The binder covered a largely helical surface of an anti-sigma factor antagonist from Actinomycetes, where a patch of leucine, valine and proline side chains was bordered by polar and charged residues and an aromatic loop. All structures and binding outcomes described here were computed, and none was measured in an assay.

Target sequence: MKLLVVDREVHPTAVIVRAKGELDSNTIGELTSHLAAALDDAGNLATRLVIIDLQALTYFGSAGLNALLDCHQQGREAGTTVRLVADNPLVVRPIEVTNLDSALELYPGLSDALEGREGQQPG

Starting design, a minibinder of 67 residues: SPFEFTEEFLERMIRKMREALRNPEILEEYFGRMARDLGMTPAEALLRFRRDIVPIIREKIERQRRQ

Folding the sequences together gives this model.
């Protein structure tokens, strides 16, 4: 029985990583392994885009937030865009209350992230 | 311009979390669901999150200074 399930799919326009379940210090290794692979895969795409879909998380703590920050920075250094998808308050509210939405690109849905629709509220 | 972690950013983050602790509507809005899922109060959920995230941000500030 796994507390976190991570899936990674390579599409023509993005690499999509989906996480379901509890993202904490005990489960973070599975996500970080998939994020590293996703950054490698995205380097082979013309779009150089990774989307991290967090809509199915049931727990999101500081370990998860740190991994997202590291992934975003690693992407920036590699010329790869990293976008987050979340509309779940468990993810959105901690990011808002820490003002870390200035460091992360958060989108309410997968279609939004694929299109890169800017102008979303930092709250 | 790339985002950088600064002492000023950390101070603003701590202040914003302190303000949230004093406002029950903000606590419920920001941490109410997490608190229910974890079986604690919204204030406890925020304090637990702050305990963990502040050192992470401080470490990032120090790492940037060493570069």
């Amino acid at each position: 029985m796994k507390l976190l399930v991570v899936d990674r799919e390579v599409h023509p326009t993005a690499v999509i990583v989906r996480a379901k379940g509890e993202l904490d210090s005990n489960t973070i290794g599975e996500l970080t392994s998939h994020l590293a692979a996703a950054l490698d895969d995205a380097g082979n795409l013309a779009t150089r885009l990774v989307i991290i879909d967090l809509q199915a998380l049931t727990y999101f703590g500081s370990a998860g937030l740190n991994a997202l920050l590291d992934c975003h920075q690693q992407g920036r250094e590699a010329g790869t865009t990293v976008r987050l998808v979340a509309d779940n308050p468990l993810v959105v509210r901690p990011i808002e209350v820490t003002n870390l939405d200035s460091a992360l690109e958060l989108y309410p849905g997968l279609s939004d992230a694929l299109e890169g629709r800017e102008g979303q509220q930092p709250g | 311009s790339p985002f950088e972690f600064t002492e000023e950013f950390l101070e603003r983050m701590i202040r914003k979390m302190r303000e949230a602790l004093r406002n029950p509507e903000i606590l419920e809005e920001y941490f109410g669901r997490m608190a229910r899922d974890l079986g604690m109060t919204p204030a406890e959920a925020l304090l637990r999150f702050r305990r963990d995230i502040v050192p992470i941000i401080r470490e990032k500030i120090e790492r940037q200074r060493r570069q």

The binder's opening loop laid F3 against target S102 and A103, and F5 against target L69 and L100. Helix 1 ran along target residues E96 to L100, helix 2 reached target Y59 and the stretch from P89 to V97, and helix 3 followed the target from G61 to D70. Each variant carried one mutation and was compared with the template, meaning the best design up to that point, initially the starting design.

The variant with M to Y at position 17, in helix 1, was predicted to bind less tightly than the template. Methionine had touched target V97 and T98, whereas tyrosine reached only V97. The rigid ring may have followed this surface less well than a flexible chain.

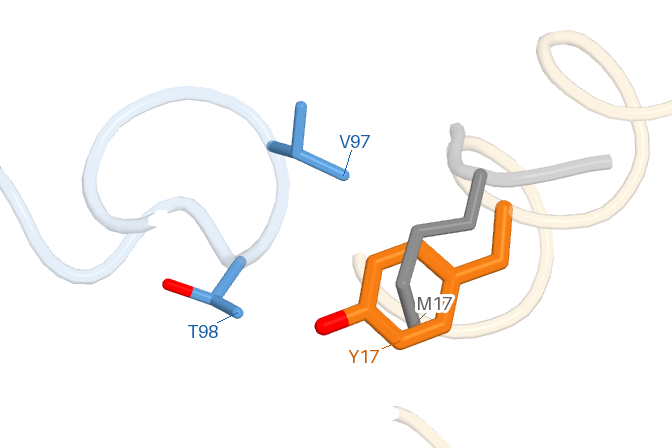
M to Y at position 17 beside target V97 and T98, with the old side chain gray, the new one orange and target residues blue. These views use one predicted model apiece and draw its polar contacts as dashes; some don't hold up in repeat predictions, and the text doesn't count them.

With F to I at position 31, in helix 2, predicted affinity sank far below the template's. Phenylalanine had rested on target V97, and the variant could not be placed reliably on the target. A smaller, branched side chain possibly failed to fill the space of the ring.

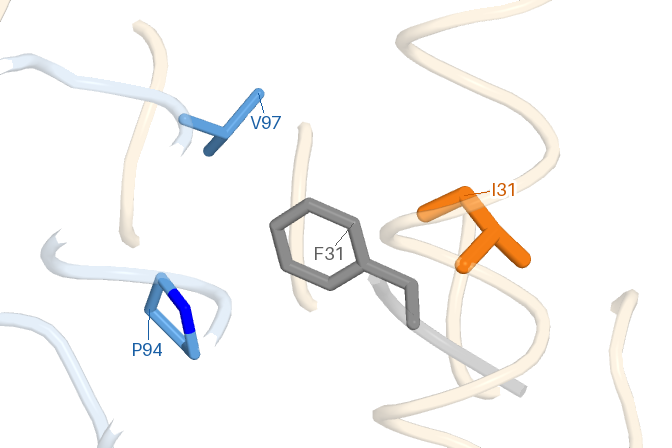
F to I at position 31, overlaid on the template's pose, with target P94 and V97.

When the binder acquired K to W at position 60, in helix 3, the modelled complex became far less stable. Lysine had made a hydrogen bond to target N66, a nonpolar contact with L69 and a salt bridge with D70. No dependable pose emerged for tryptophan, whose bulk probably suited this mostly polar site poorly.

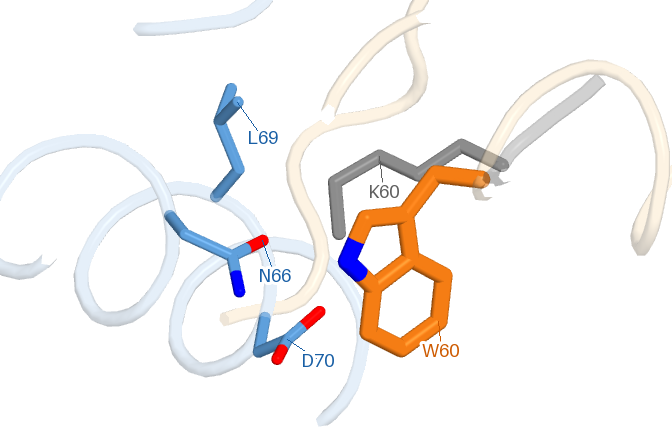
K to W at position 60, overlaid on the template's pose, with target N66, L69 and D70.

The variant with F to D at position 5, in the opening loop, was expected to bind far more weakly than the template. The ring had lain against target L69 and L100. The new arrangement was uncertain, but burying a carboxylate against two leucines would likely cost hydration and return little.

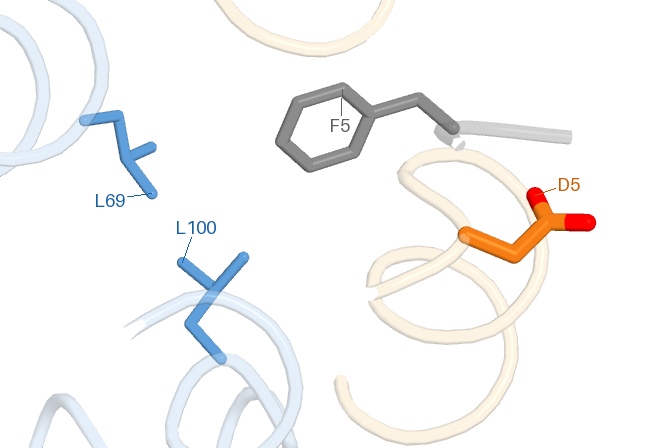
F to D at position 5, overlaid on the template's pose, with target L69 and L100.

For R to L at position 12, in helix 1, computed affinity fell far below that of the template. Arginine had only grazed target N99, and the variant gave no trustworthy pose. So slight a contact did not explain so large a loss.

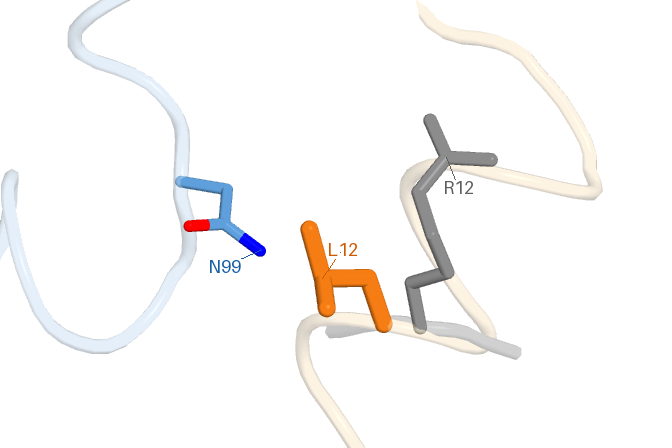
R to L at position 12, overlaid on the template's pose, with target N99.

With Y to L at position 30, in helix 2, the complex was predicted to be much less stable. Tyrosine had leaned on target R93 and V97, while the contacts of leucine could not be established. Its forked shape may have fitted poorly where a flat ring had been accommodated.

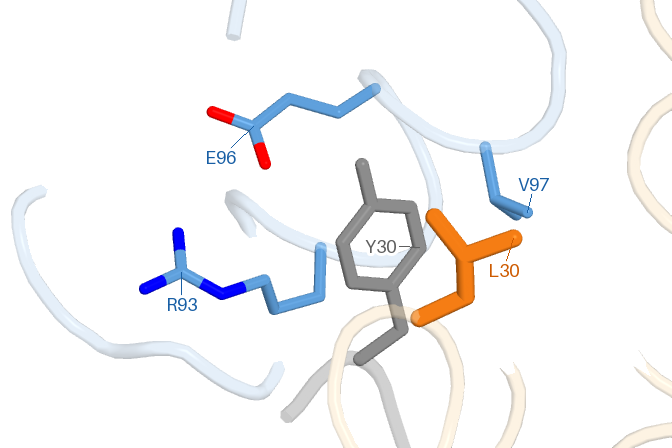
Y to L at position 30, overlaid on the template's pose, with target R93, E96 and V97.

The variant with I to M at position 53, in helix 3, was predicted to bind far more tightly and became the template. Methionine touched the same target residues as isoleucine, S62 and L65, so the contact changes lay elsewhere. Binder Y30 left target V97 for L90 and P94 and gained a hydrogen bond to the backbone of target F60, while binder D52 stopped packing against target S62. An unbranched, helix-favoring side chain may have let the binder settle more comfortably.

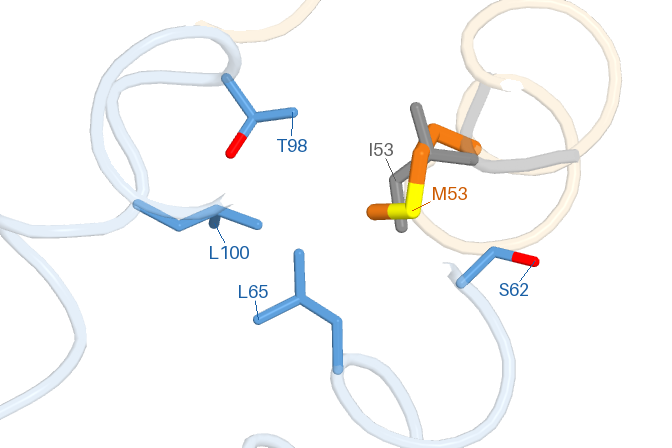
I to M at position 53, with target S62, L65, T98 and L100.

After K to Q at position 60, predicted affinity stayed about level with the template's, and lysine was retained. Glutamine replaced the salt bridge to target D70 with a hydrogen bond and gave up target N66 and L69. Taken with the tryptophan result, this suggested that a slender polar side chain mattered more than a positive charge.

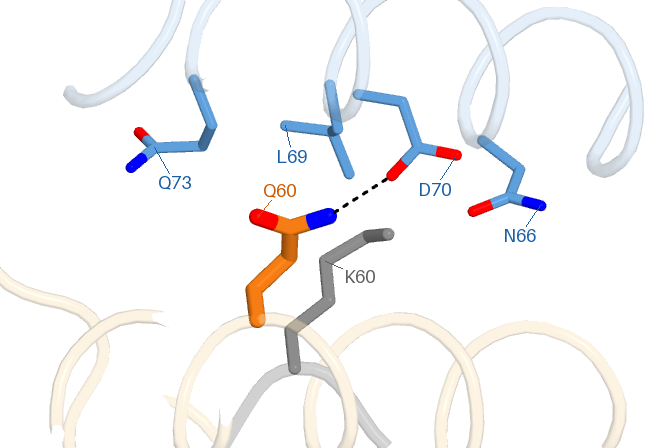
K to Q at position 60, with target N66, L69, D70 and Q73.

When the binder took M to F at position 53, the modelled complex was less stable. The ring kept target S62 and L65 and added N66, L69, T98 and L100. However, binder F5 lost target L100, and binder Y30 lost target L90 and its hydrogen bond to F60. The added bulk appeared to buy local contacts at the expense of the wider fit.

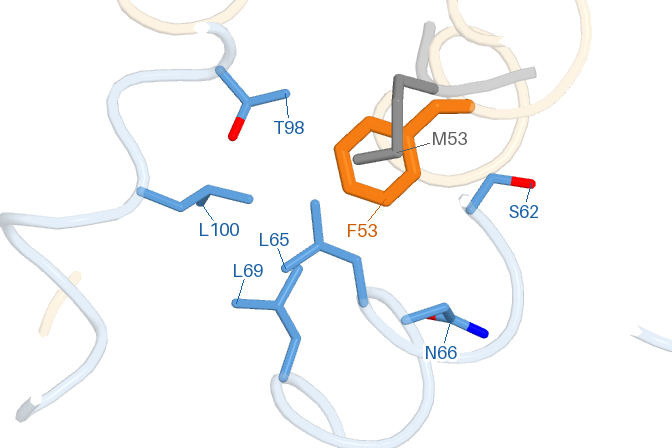
M to F at position 53, with target S62, L65, N66, L69, T98 and L100.

The variant with F to E at position 3, in the opening loop, was expected to bind about as well as the template and was not carried forward. Phenylalanine had covered target S102 and A103, with its backbone hydrogen-bonded to target R76. Glutamate made no lasting contact, and binder M17 lost target T98, so the ring's contacts seemed dispensable.

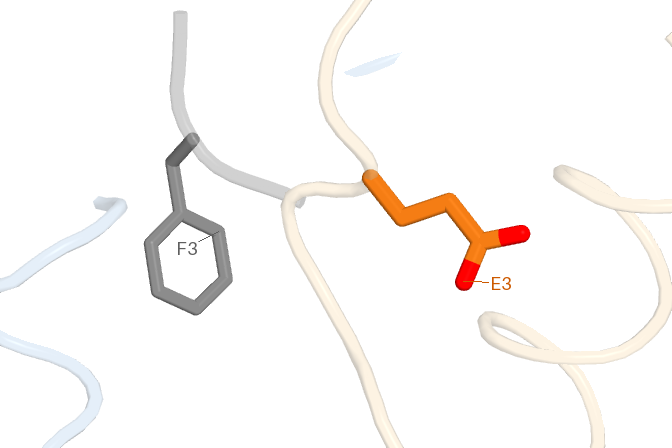
F to E at position 3, with the old binder overlaid on the new pose and no target residue near enough to draw.

With F to M at position 3, computed affinity remained close to the template's, and phenylalanine stayed. Methionine held on to target A103 alone, losing S102 and the hydrogen bond to R76. This again implied that these peripheral contacts contributed little.

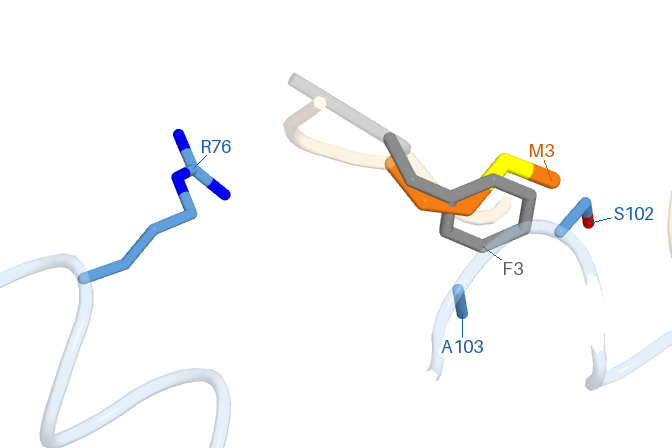
F to M at position 3, with target R76, S102 and A103.

After Y to F at position 30, the complex was predicted to be about as stable as before, leaving the template unchanged. Removing the hydroxyl ended the hydrogen bond to the backbone of target F60, and the ring lost target L90 while keeping R93 and P94. The bond was apparently worth little, as can happen when it merely replaces bonds to water.

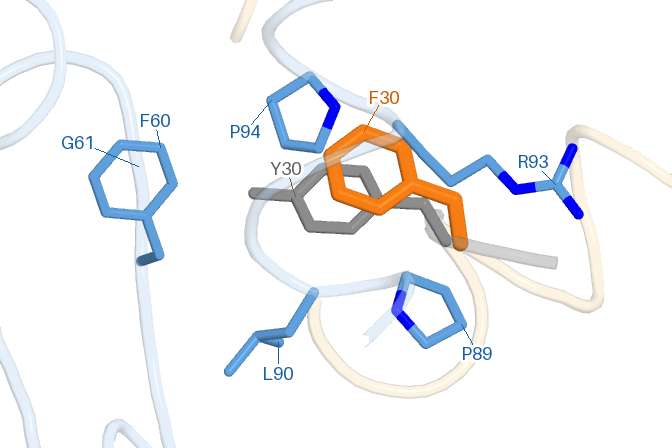
Y to F at position 30, with target F60, G61, P89, L90, R93 and P94.

The variant with F to I at position 3 was predicted to bind less tightly than the template. Isoleucine kept target A103, traded S102 for H72 and lost the hydrogen bond to R76. Binder P2 and M53 gained target R76 and T98, respectively, while binder Y30 lost its bond to target F60. Since glutamate and methionine were tolerated, branching next to the backbone may have repositioned the loop unfavorably.

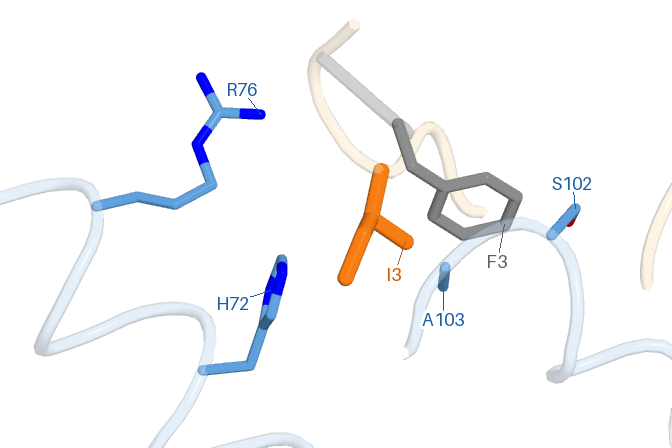
F to I at position 3, with target H72, R76, S102 and A103.

For P to Q at position 2, also in the opening loop, modelled affinity stayed near the template's, and proline was kept. Glutamine formed a hydrogen bond to target R76, which proline had scarcely reached, but binder E29 and F31 lost target R93 and V97, respectively. Either these changes offset one another or the new bond added little.

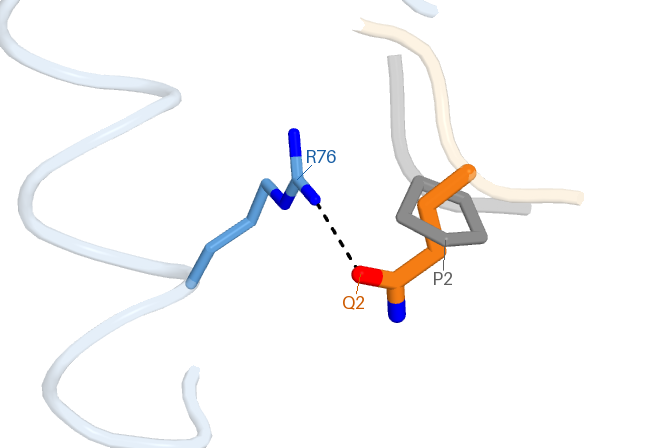
P to Q at position 2, with target R76.

With M to Q at position 53, the computed complex was far less stable. Methionine had sat against target S62 and L65, and no reliable placement was found for the variant. The two side chains are similar in length, which pointed to the cost of putting a polar amide beside the target's leucines.

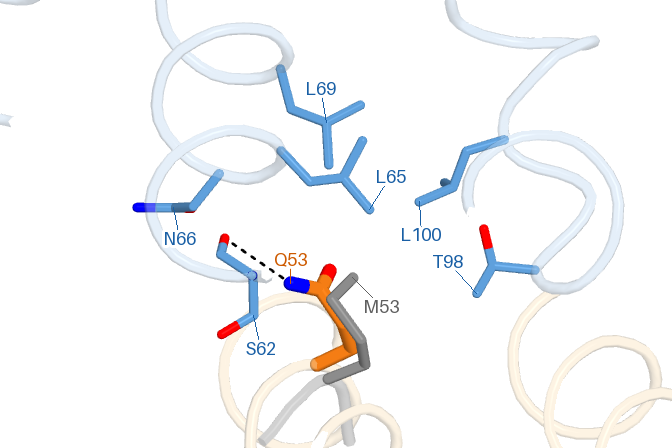
M to Q at position 53, with target S62, L65, N66, L69, T98 and L100.

The variant with Y to G at position 30 was expected to bind more tightly and became the template, with M53 retained. Glycine lost the hydrogen bond to target F60 and only brushed P89, L90, R93 and P94. In exchange, binder A20 met target V97, binder I26 met target R93, and binder F31 met target P94. Removing the side chain probably allowed a closer approach. Leucine, tried on the starting design, may have offered neither this clearance nor the flat face of tyrosine or phenylalanine.

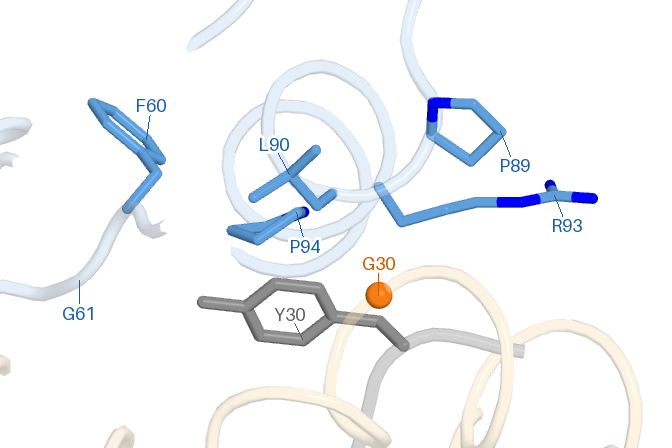
Y to G at position 30, with target F60, G61, P89, L90, R93 and P94.

After R to N at position 33, in helix 2, predicted affinity was roughly level with that of the new template, which kept arginine. Asparagine preserved the hydrogen bond to the backbone of target T58 but lost the salt bridge to target E22 and the contact with Y59. The charge pair seemed to add little, as is common for salt bridges near solvent.

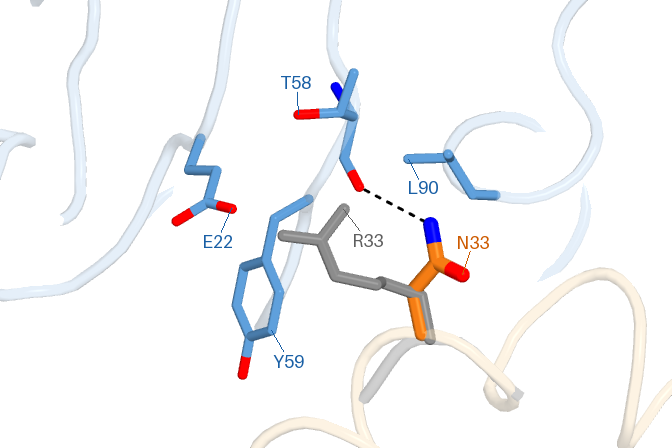
R to N at position 33, with target E22, T58, Y59 and L90.

When the binder acquired F to R at position 49, in helix 3, the modelled complex was much less stable. Phenylalanine had nestled against target G61, S62, P94 and T98, whereas arginine found no steady partner. The binder shifted, its F5 losing target L100 and its K16 and M17 losing their packing against target V97. This central site probably could not accept a buried charge in place of the ring.

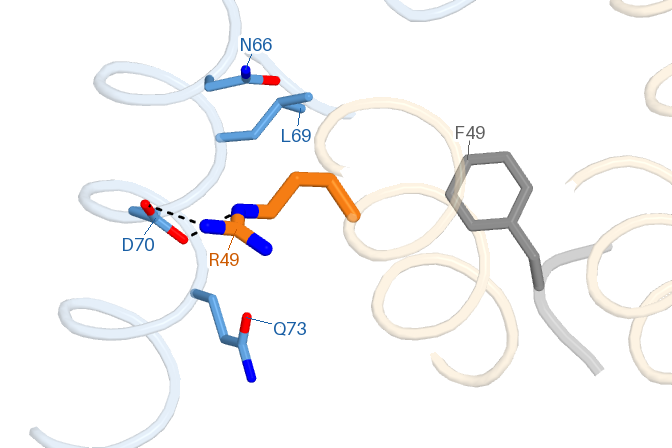
F to R at position 49, with the old binder overlaid on the new pose, beside target N66, L69, D70 and Q73.

The variant with E to Y at position 29, in helix 2, was predicted to bind less tightly than the template. Glutamate had touched target P89 and formed a salt bridge with R93. Tyrosine instead lay on target R93 and V97 and hydrogen-bonded to E96. Binder R12, M13 and K16 gained target N99, L100 and T98, respectively, but binder F5 lost target L100, binder F9 lost target N99, and binder K16 lost its bond to the backbone of target E96. The new contacts apparently did not repay those given up.

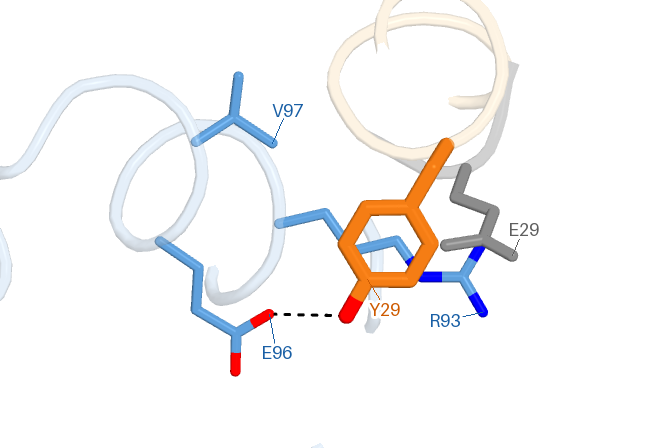
E to Y at position 29, with the old binder overlaid on the new pose, beside target R93, E96 and V97.

The best design overall combined I to M at position 53 with Y to G at position 30. It was predicted to bind far better than the starting design, and its interface was modelled with confidence.

Final sequence: SPFEFTEEFLERMIRKMREALRNPEILEEGFGRMARDLGMTPAEALLRFRRDMVPIIREKIERQRRQ

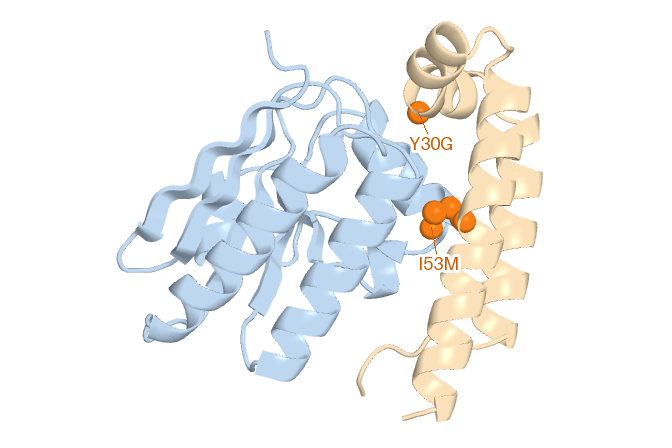
The final complex, with the target pale blue, the binder pale orange and the side chains that differ from the start as orange spheres.

The predictions favored a binder that covered the target's nonpolar patch, around L65, L69, P94, V97 and L100, with closely fitting hydrophobic side chains. On the binder these were phenylalanine at positions 5, 31 and 49 and flexible methionine at 17 and 53. At position 53, methionine outranked branched, aromatic and polar alternatives. Glycine was preferred at position 30, apparently because it let neighboring residues reach the target. Around the rim, the predictions favored keeping binder R12, a glutamate at 29 facing target R93, and lysine or glutamine at 60 facing target D70, while binder positions 2, 3 and 33 allowed some variation.

They disfavored the charged replacements at binder positions 5 and 49, the aromatic rings tried at 17, 29, 53 and 60, isoleucine at 3 and 31, and leucine at 12 and 30. Against this target, predicted binding appeared to depend more on how a side chain let the whole binder sit than on the contacts it made itself.